Researcher: The target is a DUF1883 domain-containing protein from Pseudomonadota: MKFLHTREHLEEGDVVVVQCSHQCNVRLTTDTNFSRFKQGGRHEYFGGFYKMLPARIAAPSTGYWNITIDIGGGSATITHSINIIRNS

The starting antibody Fv, with its heavy chain (HC) and light chain (LC) each numbered sequentially, is: VH: QVQLVQSGAEVKKPGSSVKVSCKASGYIFELFVISWVRQAPGQGLEWMGRITQQLDKKNYAQKFQGRVTITADKSTSTAYMELSSLRSEDTAVYYCARGAPSGGSSTSFFYWGQGTTVTVSS VL: QSVLTQPPSASGTPGQRVTISCSGSSSNDDGYVTNWYQQLPGTAPKLLIYDTDTRPRGVPDRFSGSKSGTSASLAISGLQSEDEADYYCAALDFSLRAAVFGGGIKLTVL

Here is the predicted structure of the unmutated complex.
């Protein structure tokens, strides 16, 4: 499955803001769960499918988080932006 | 600081309903999942369900499907759990817990309310 | 529905290392991550370990989590009397999208 990905250090209270040209899945995962996601396996994540954009996801805890965006398959070209509101 | 403050203890008769409140503070309420977990006397923890406000989704444990309703009021930063058709087996402490931001598939509950004792006696 | 199985009790003495186990009944693969909760008498549960082996801020490093095969483990090193509590594992049932708790284990510190 095609997905967009960035890994960011977040602090508790940071908010990840995702704009996307399509309704999309936006997920935050730990490194362990990101590895499982890439393998097509069961994984835990924060977020989900956003019908309303921008998607806003608060950092669950301080640490490195993997931010992924996907539209659930297909070949559509998507445009996106990821902004992080720090120390809020 | 994050706080979840629940409504007080309740004594109910079988067949009635109970609605427990959970007032949140110290964070952006609508960005986080609220889960409800109960614990019968001398028993373990039992997940009841969750509300994922930003995704307009609710998930309930199969055992409670049809009897439980979980809601949230953004204007008061308060989540609610209502359990209907009460039985003596529903006697428990009921906890709210702040789950994942948004939600989805996490079981990480970093913050818990103090618990609400509900006693169902005939 | 997934089931997480824990022994009903465990014991140890101050200074010991104690390992508490949790096994899943619905999966024999590495697809599950496990969270651990401590519940002191008369209090709400407290998250000790998430994502199998990660400590939240403020949890002492004498608490550690691990996974081997179908089992997850919580290890407590340097056991202290205040560690006497109930301990629960938790995981996600992916088919039901439901959180599942183990039955809990009462740890007694002798």
């Amino acid at each position: 499955m095609k997905f967009l990905h960035t890994r960011e250090h977040l602090e508790e209270g940071d908010v990840v803001v995702v704009q996307c040209s399509h309704q999309c899945n936006v997920r935050l995962t730990t490194d362990t769960n990101f590895s499982r996601f890439k393998q097509g396996g069961r994984h835990e994540y924060f977020g989900g499918f956003y019908k309303m954009l921008p998607a806003r996801i608060a950092a669950p805890s301080t640490g490195y988080w993997n931010i992924t965006i996907d539209i659930g398959g297909g070949s559509a070209t998507i445009t996106h932006s990821i902004n992080i509101i720090r120390n809020s | 600081q994050v706080q979840l403050v629940q409504s007080g203890a309740e004594v109910k008769k079988p067949g009635s309903s109970v609605k427990v409140s959970c007032k949140a503070s110290g964070y952006i309420f609508e960005l986080f999942v609220i889960s409800w977990v109960r614990q019968a006397p001398g028993q373990g923890l039992e997940w009841m369900g969750r509300i994922t406000q930003q995704l307009d989704k609710k998930n309930y444990a199969q055992k409670f499907q049809g009897r439980v309703t979980i809601t949230a009021d953004k204007s008061t930063s308060t989540a609610y759990m209502e359990l209907s058709s009460l039985r003596s087996e529903d006697t428990a402490v009921y906890y709210c817990a702040r789950g994942a931001p948004s939600g989805g598939s996490s079981t990480s509950f970093f913050y818990w309310g103090q618990g609400t004792t509900v006693t169902v006696s005939s | 529905q997934s089931v997480l199985t824990q022994p009903p009790s465990a014991s140890g003495t101050p200074g010991q290392r104690v390992t508490i186990s949790c096994s899943g009944s619905s999966s024999n693969d590495d697809g599950y991550v496990t969270n651990w909760y401590q519940q002191l008498p008369g209090t709400a549960p407290k998250l000790l370990i998430y994502d199998t082996d990660t400590r939240p801020r403020g949890v002492p490093d004498r608490f550690s989590g691990s996974k081997s095969g179908t089992s997850a483990s919580l290890a407590i090193s340097g056991l202290q009397s205040e560690d006497e509590a109930d301990y629960y594992c938790a995981a996600l049932d992916f088919s039901l999208r439901a959180a599942v708790f183990g039955g809990g284990i009462k740890l007694t510190v002798l």

All structures and outcomes here are computed predictions, not laboratory measurements.

What does LC G31D/Y32A, in CDR-L1, do?

Modeller: It ranks about the same as the starting design, which remains the baseline. LC D31 gains a salt bridge to target R42 and a backbone hydrogen bond to target R36, and LC K67 no longer sits near the like charge of that R36. However, LC A32 gives up the tyrosine's packing against target R42, so gains and loss may cancel.

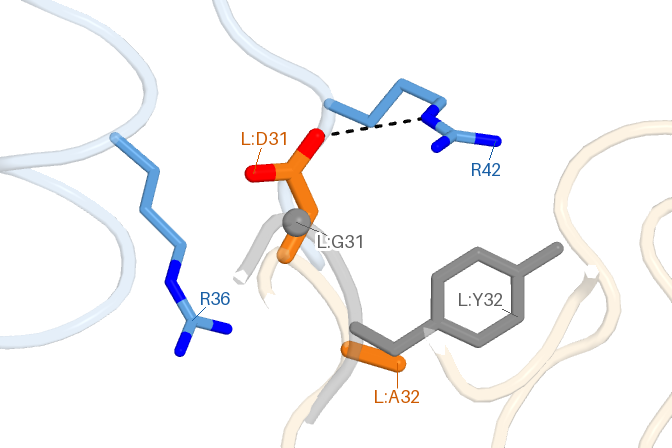
LC G31D/Y32A beside target R36 and R42, with old side chains gray, new ones orange and target residues blue. The close-ups each come from a single predicted structure, whose polar contacts are dashed; the description keeps to bonds found in a majority of the models.

Researcher: What about HC S105T/S106T in CDR-H3?

Modeller: The ranking hardly moves, so both serines stay. HC T105 hydrogen-bonds to the backbone of target Y45 and rests against that residue, while HC T106 extends the serine's packing from target F46 to E44 as well. The contacts don't explain why this brings no benefit.

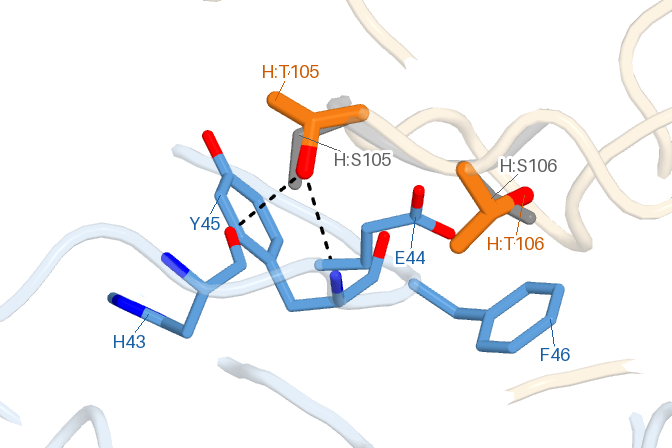
HC S105T/S106T with target H43, E44, Y45 and F46.

Researcher: And the framework change LC Y50F?

Modeller: It ranks level with the baseline and is not kept. Removing the hydroxyl costs a hydrogen bond to target S61, while the ring now lies against target W65, plausibly an even trade.

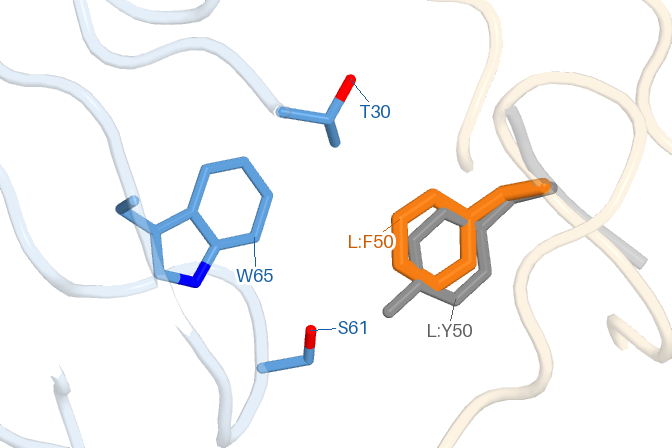
LC Y50F near target T30, S61 and W65.

Researcher: How does HC Q54Y with LC R97S fare?

Modeller: This variant ranks about the same, and the baseline stands. In CDR-H2, tyrosine trades glutamine's hydrogen bond to the target R56 backbone for packing against target Y50. In CDR-L3, serine loses arginine's hydrogen bond to target Y45. The new aromatic contact may offset the polar losses.

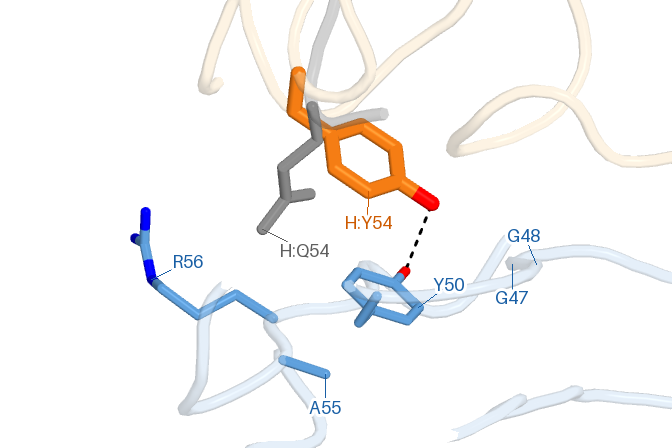
HC Q54Y with target G47, G48, Y50 and R56.

Researcher: What happens with HC F110N in CDR-H3?

Modeller: It ranks higher and becomes the baseline. The phenylalanine lies against target S61, whereas asparagine has no lasting contact. LC R97 gains packing against target Y45, but hydrogen bonds to target E12, E44 and S61 disappear elsewhere, so the contacts offer no clear explanation.

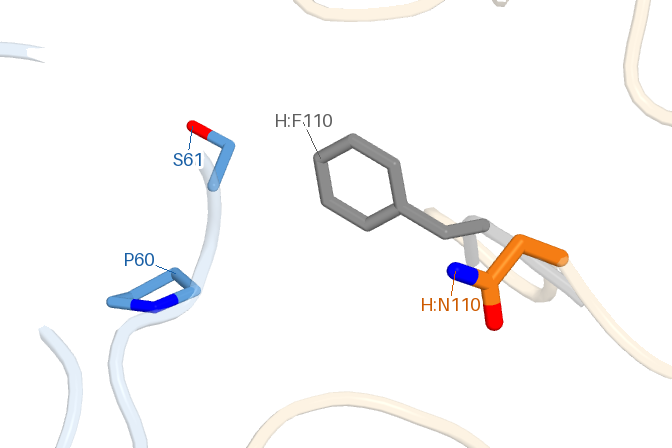
HC F110N beside target P60 and S61.

Researcher: And HC G103P with LC Y32W?

Modeller: The pair ranks lower and is dropped. HC P103 packs and forms a backbone hydrogen bond with target G47, which the glycine only grazes. But tryptophan loses the contact LC Y32 makes with target E44 in this baseline, and packing against target G48 and Y45 also goes. Either change could be responsible.

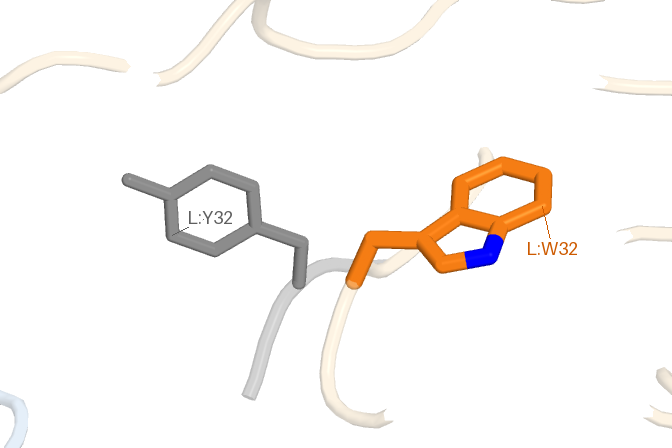
LC Y32W, with the old binder overlaid on the new pose.

Researcher: What comes of HC L55I/S102I?

Modeller: It ranks far worse, leaving the baseline in place. HC S102 hydrogen-bonds to the backbones of target G47 and R56; isoleucine loses both bonds and merely brushes target F46. HC I55 keeps contact with target Y50 but loses G48. A branched, nonpolar side chain may fit poorly at HC 102, though neither change is isolated.

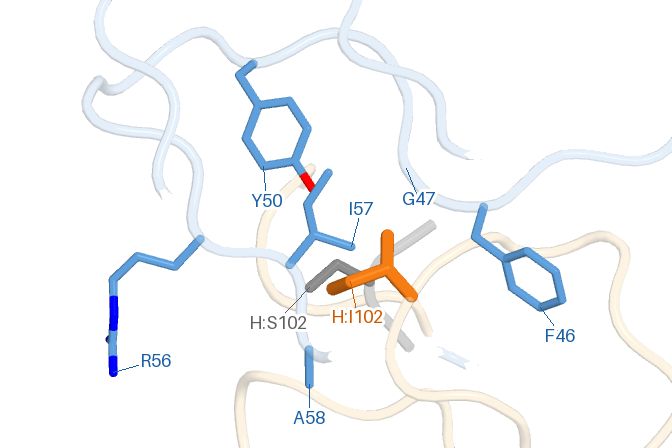
HC S102I among target F46, G47, Y50 and R56.

Researcher: How about HC P101A with LC D30G?

Modeller: That ranks worse and is set aside. The proline ring sits against target F46, A58 and P60, and alanine keeps only glancing contacts here. LC G30 loses the aspartate's faint contacts with target R36, R42 and H43. Lost packing may outweigh the gains elsewhere, including a salt bridge from HC R98 to target E12.

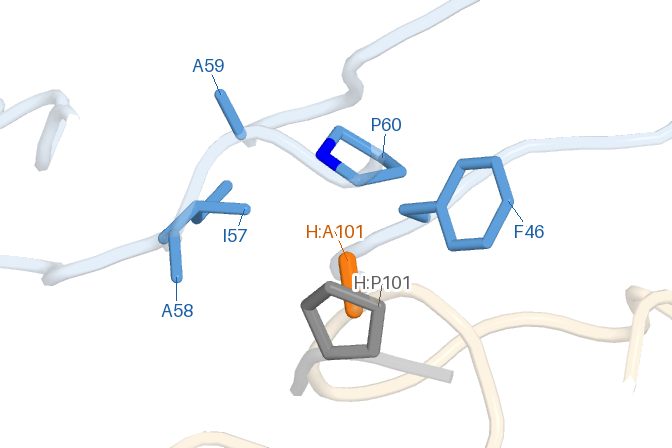
HC P101A with target F46, A58 and P60.

Researcher: And HC S105G with LC G31A?

Modeller: Its rank is essentially unchanged, so neither is kept. HC 105 loses a marginal contact with target Y45, and LC 31 a backbone hydrogen bond to target N33. A new backbone bond between HC G103 and target G47 may compensate.

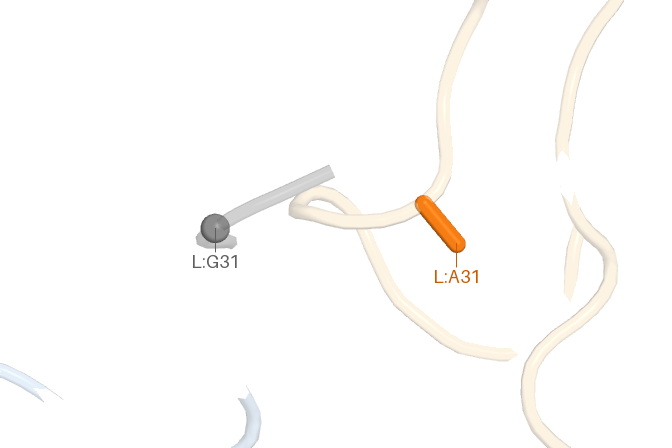
LC G31A, with the old binder superimposed on the new pose.

Researcher: What does HC L55F/S108R do?

Modeller: It ranks better, and both changes join the baseline. Leucine covers target G48 and Y50, while phenylalanine spans target G47 through Y50, where the glycines plausibly leave room for a flat ring. HC R108 reaches target F46, whereas the serine has no stable contact. Both could contribute through broader packing.

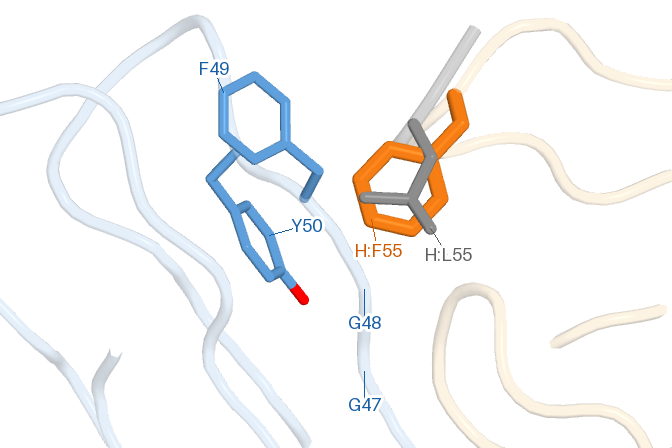
HC L55F alongside target G47, G48, F49 and Y50.

Researcher: What about LC Y32A/V33D?

Modeller: This variant ranks higher and is carried forward. Valine only skims the target, but LC D33 hydrogen-bonds to target N33 and forms a salt bridge with R36. It also packs against target E44 and bonds to it through backbone, despite their like charges. LC 32 makes little contact either way, so the aspartate is the likelier contributor, though it is not tested alone.

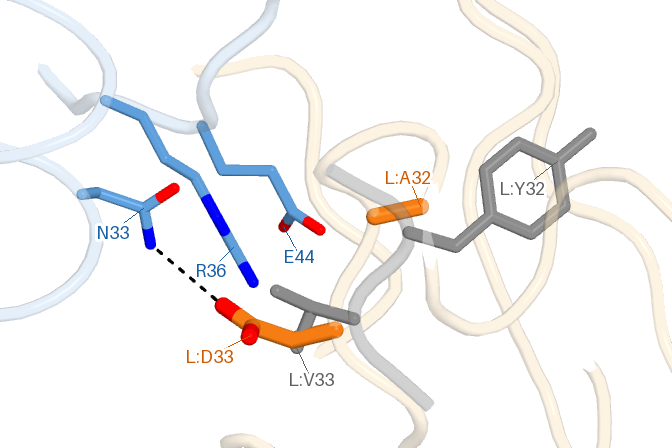
LC Y32A/V33D with target N33, R36 and E44.

Researcher: And HC G103Q with LC N28Y?

Modeller: It ranks about even, so the baseline holds. HC Q103 keeps the backbone bond to target G47, adding packing against target G48 and a bond to the F49 backbone. Meanwhile HC S102 loses its bonds to target Y50 and R56, perhaps cancelling the gain. Neither residue at LC 28 engages the target steadily.

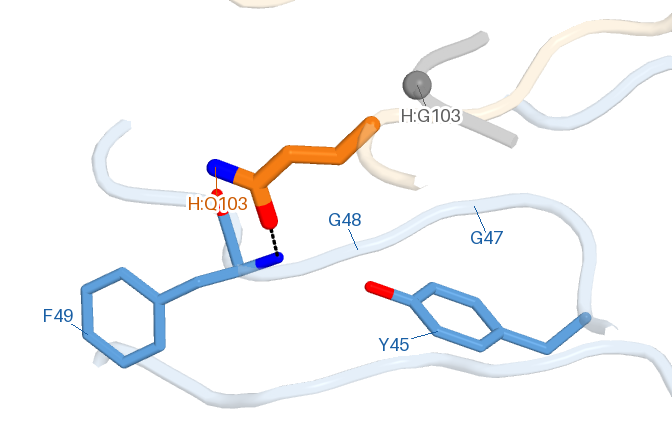
HC G103Q near target Y45, G47, G48 and F49.

Researcher: How does HC F32Y/P101A with LC G31D fare?

Modeller: It ranks better and becomes the baseline. LC D31 retains the backbone bond to target R36 and adds a salt bridge to R42. HC Y32 meets target A58 as phenylalanine does, and this time HC A101 preserves proline's packing against target F46, A58 and P60. LC G31D and HC P101A both appear in earlier variants that bring no gain, so their effects may depend on the surrounding residues, or HC F32Y may matter.

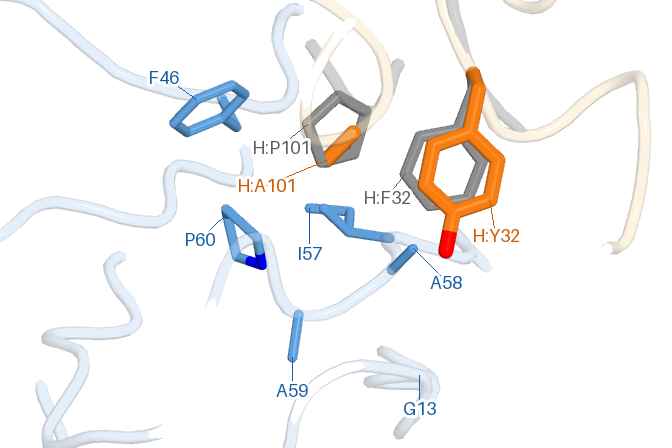
HC F32Y/P101A with target F46, A58 and P60.

Researcher: What about HC G103S with LC D33Q/F94Y?

Modeller: It ranks far lower and is discarded. LC Q33 still touches target E44 but loses the aspartate's hydrogen bonds and its bridge to target R36; the bridge from LC D31 to target R42 goes too. LC Y94 keeps phenylalanine's contacts, and HC S103 gains bonds to target G47. That points to the lost CDR-L1 network, without proving it.

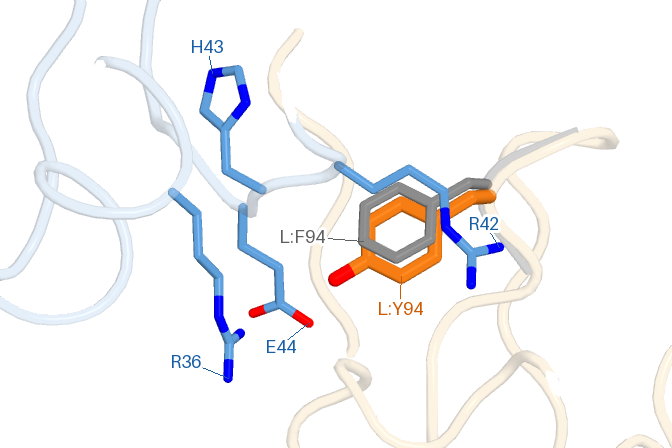
LC F94Y beside target R36, R42, H43 and E44.

Researcher: And LC F94D in CDR-L3?

Modeller: This single change ranks far worse, so phenylalanine stays. Its ring lies across target R42, H43 and E44, while aspartate makes only a backbone hydrogen bond to target R42. Although that stretch is polar, it appears to need a broad packing surface here.

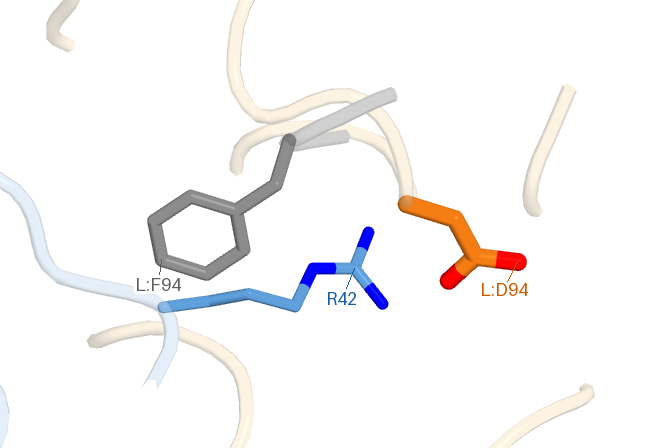
LC F94D near target R42, with the old binder overlaid on the new pose.

Researcher: Which design is best overall?

Modeller: The one carrying HC F32Y/L55F/P101A/S108R/F110N and LC G31D/Y32A/V33D. It ranks far higher than the start, and its interface is predicted with confidence: VH: QVQLVQSGAEVKKPGSSVKVSCKASGYIFELYVISWVRQAPGQGLEWMGRITQQFDKKNYAQKFQGRVTITADKSTSTAYMELSSLRSEDTAVYYCARGAASGGSSTRFNYWGQGTTVTVSS VL: QSVLTQPPSASGTPGQRVTISCSGSSSNDDDADTNWYQQLPGTAPKLLIYDTDTRPRGVPDRFSGSKSGTSASLAISGLQSEDEADYYCAALDFSLRAAVFGGGIKLTVL

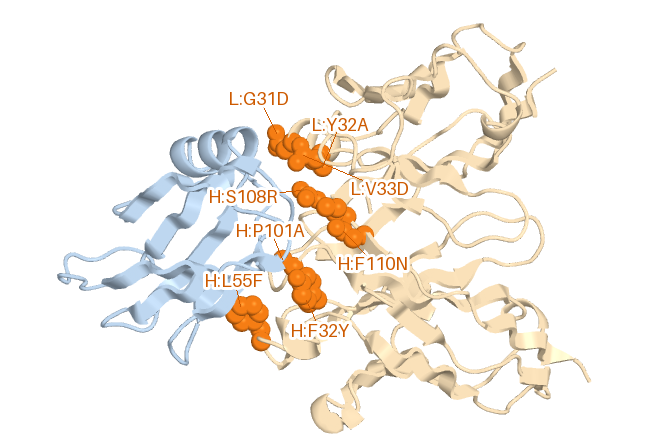
The whole final complex, with the target pale blue, the binder pale orange and side chains that differ from the start as orange spheres.

Researcher: What does this target want from a binder?

Modeller: The predictions favor aspartates at LC 31 and 33, paired with target R42 and R36, and aromatic rings at LC 94, across target R42 to E44, and at HC 55, along target G47 to Y50. In CDR-H3 they favor compact nonpolar residues at HC 100 and 101 against target F46 and P60, serine at HC 102 bonding through backbone to target G47, and asparagine over phenylalanine at HC 110.

They argue against aspartate at LC 94 and, less certainly because these come with other changes, glutamine at LC 33, isoleucine at HC 102, and HC P103 combined with LC W32. Extra contacts alone do not reliably improve predicted binding, especially when existing ones are lost in exchange.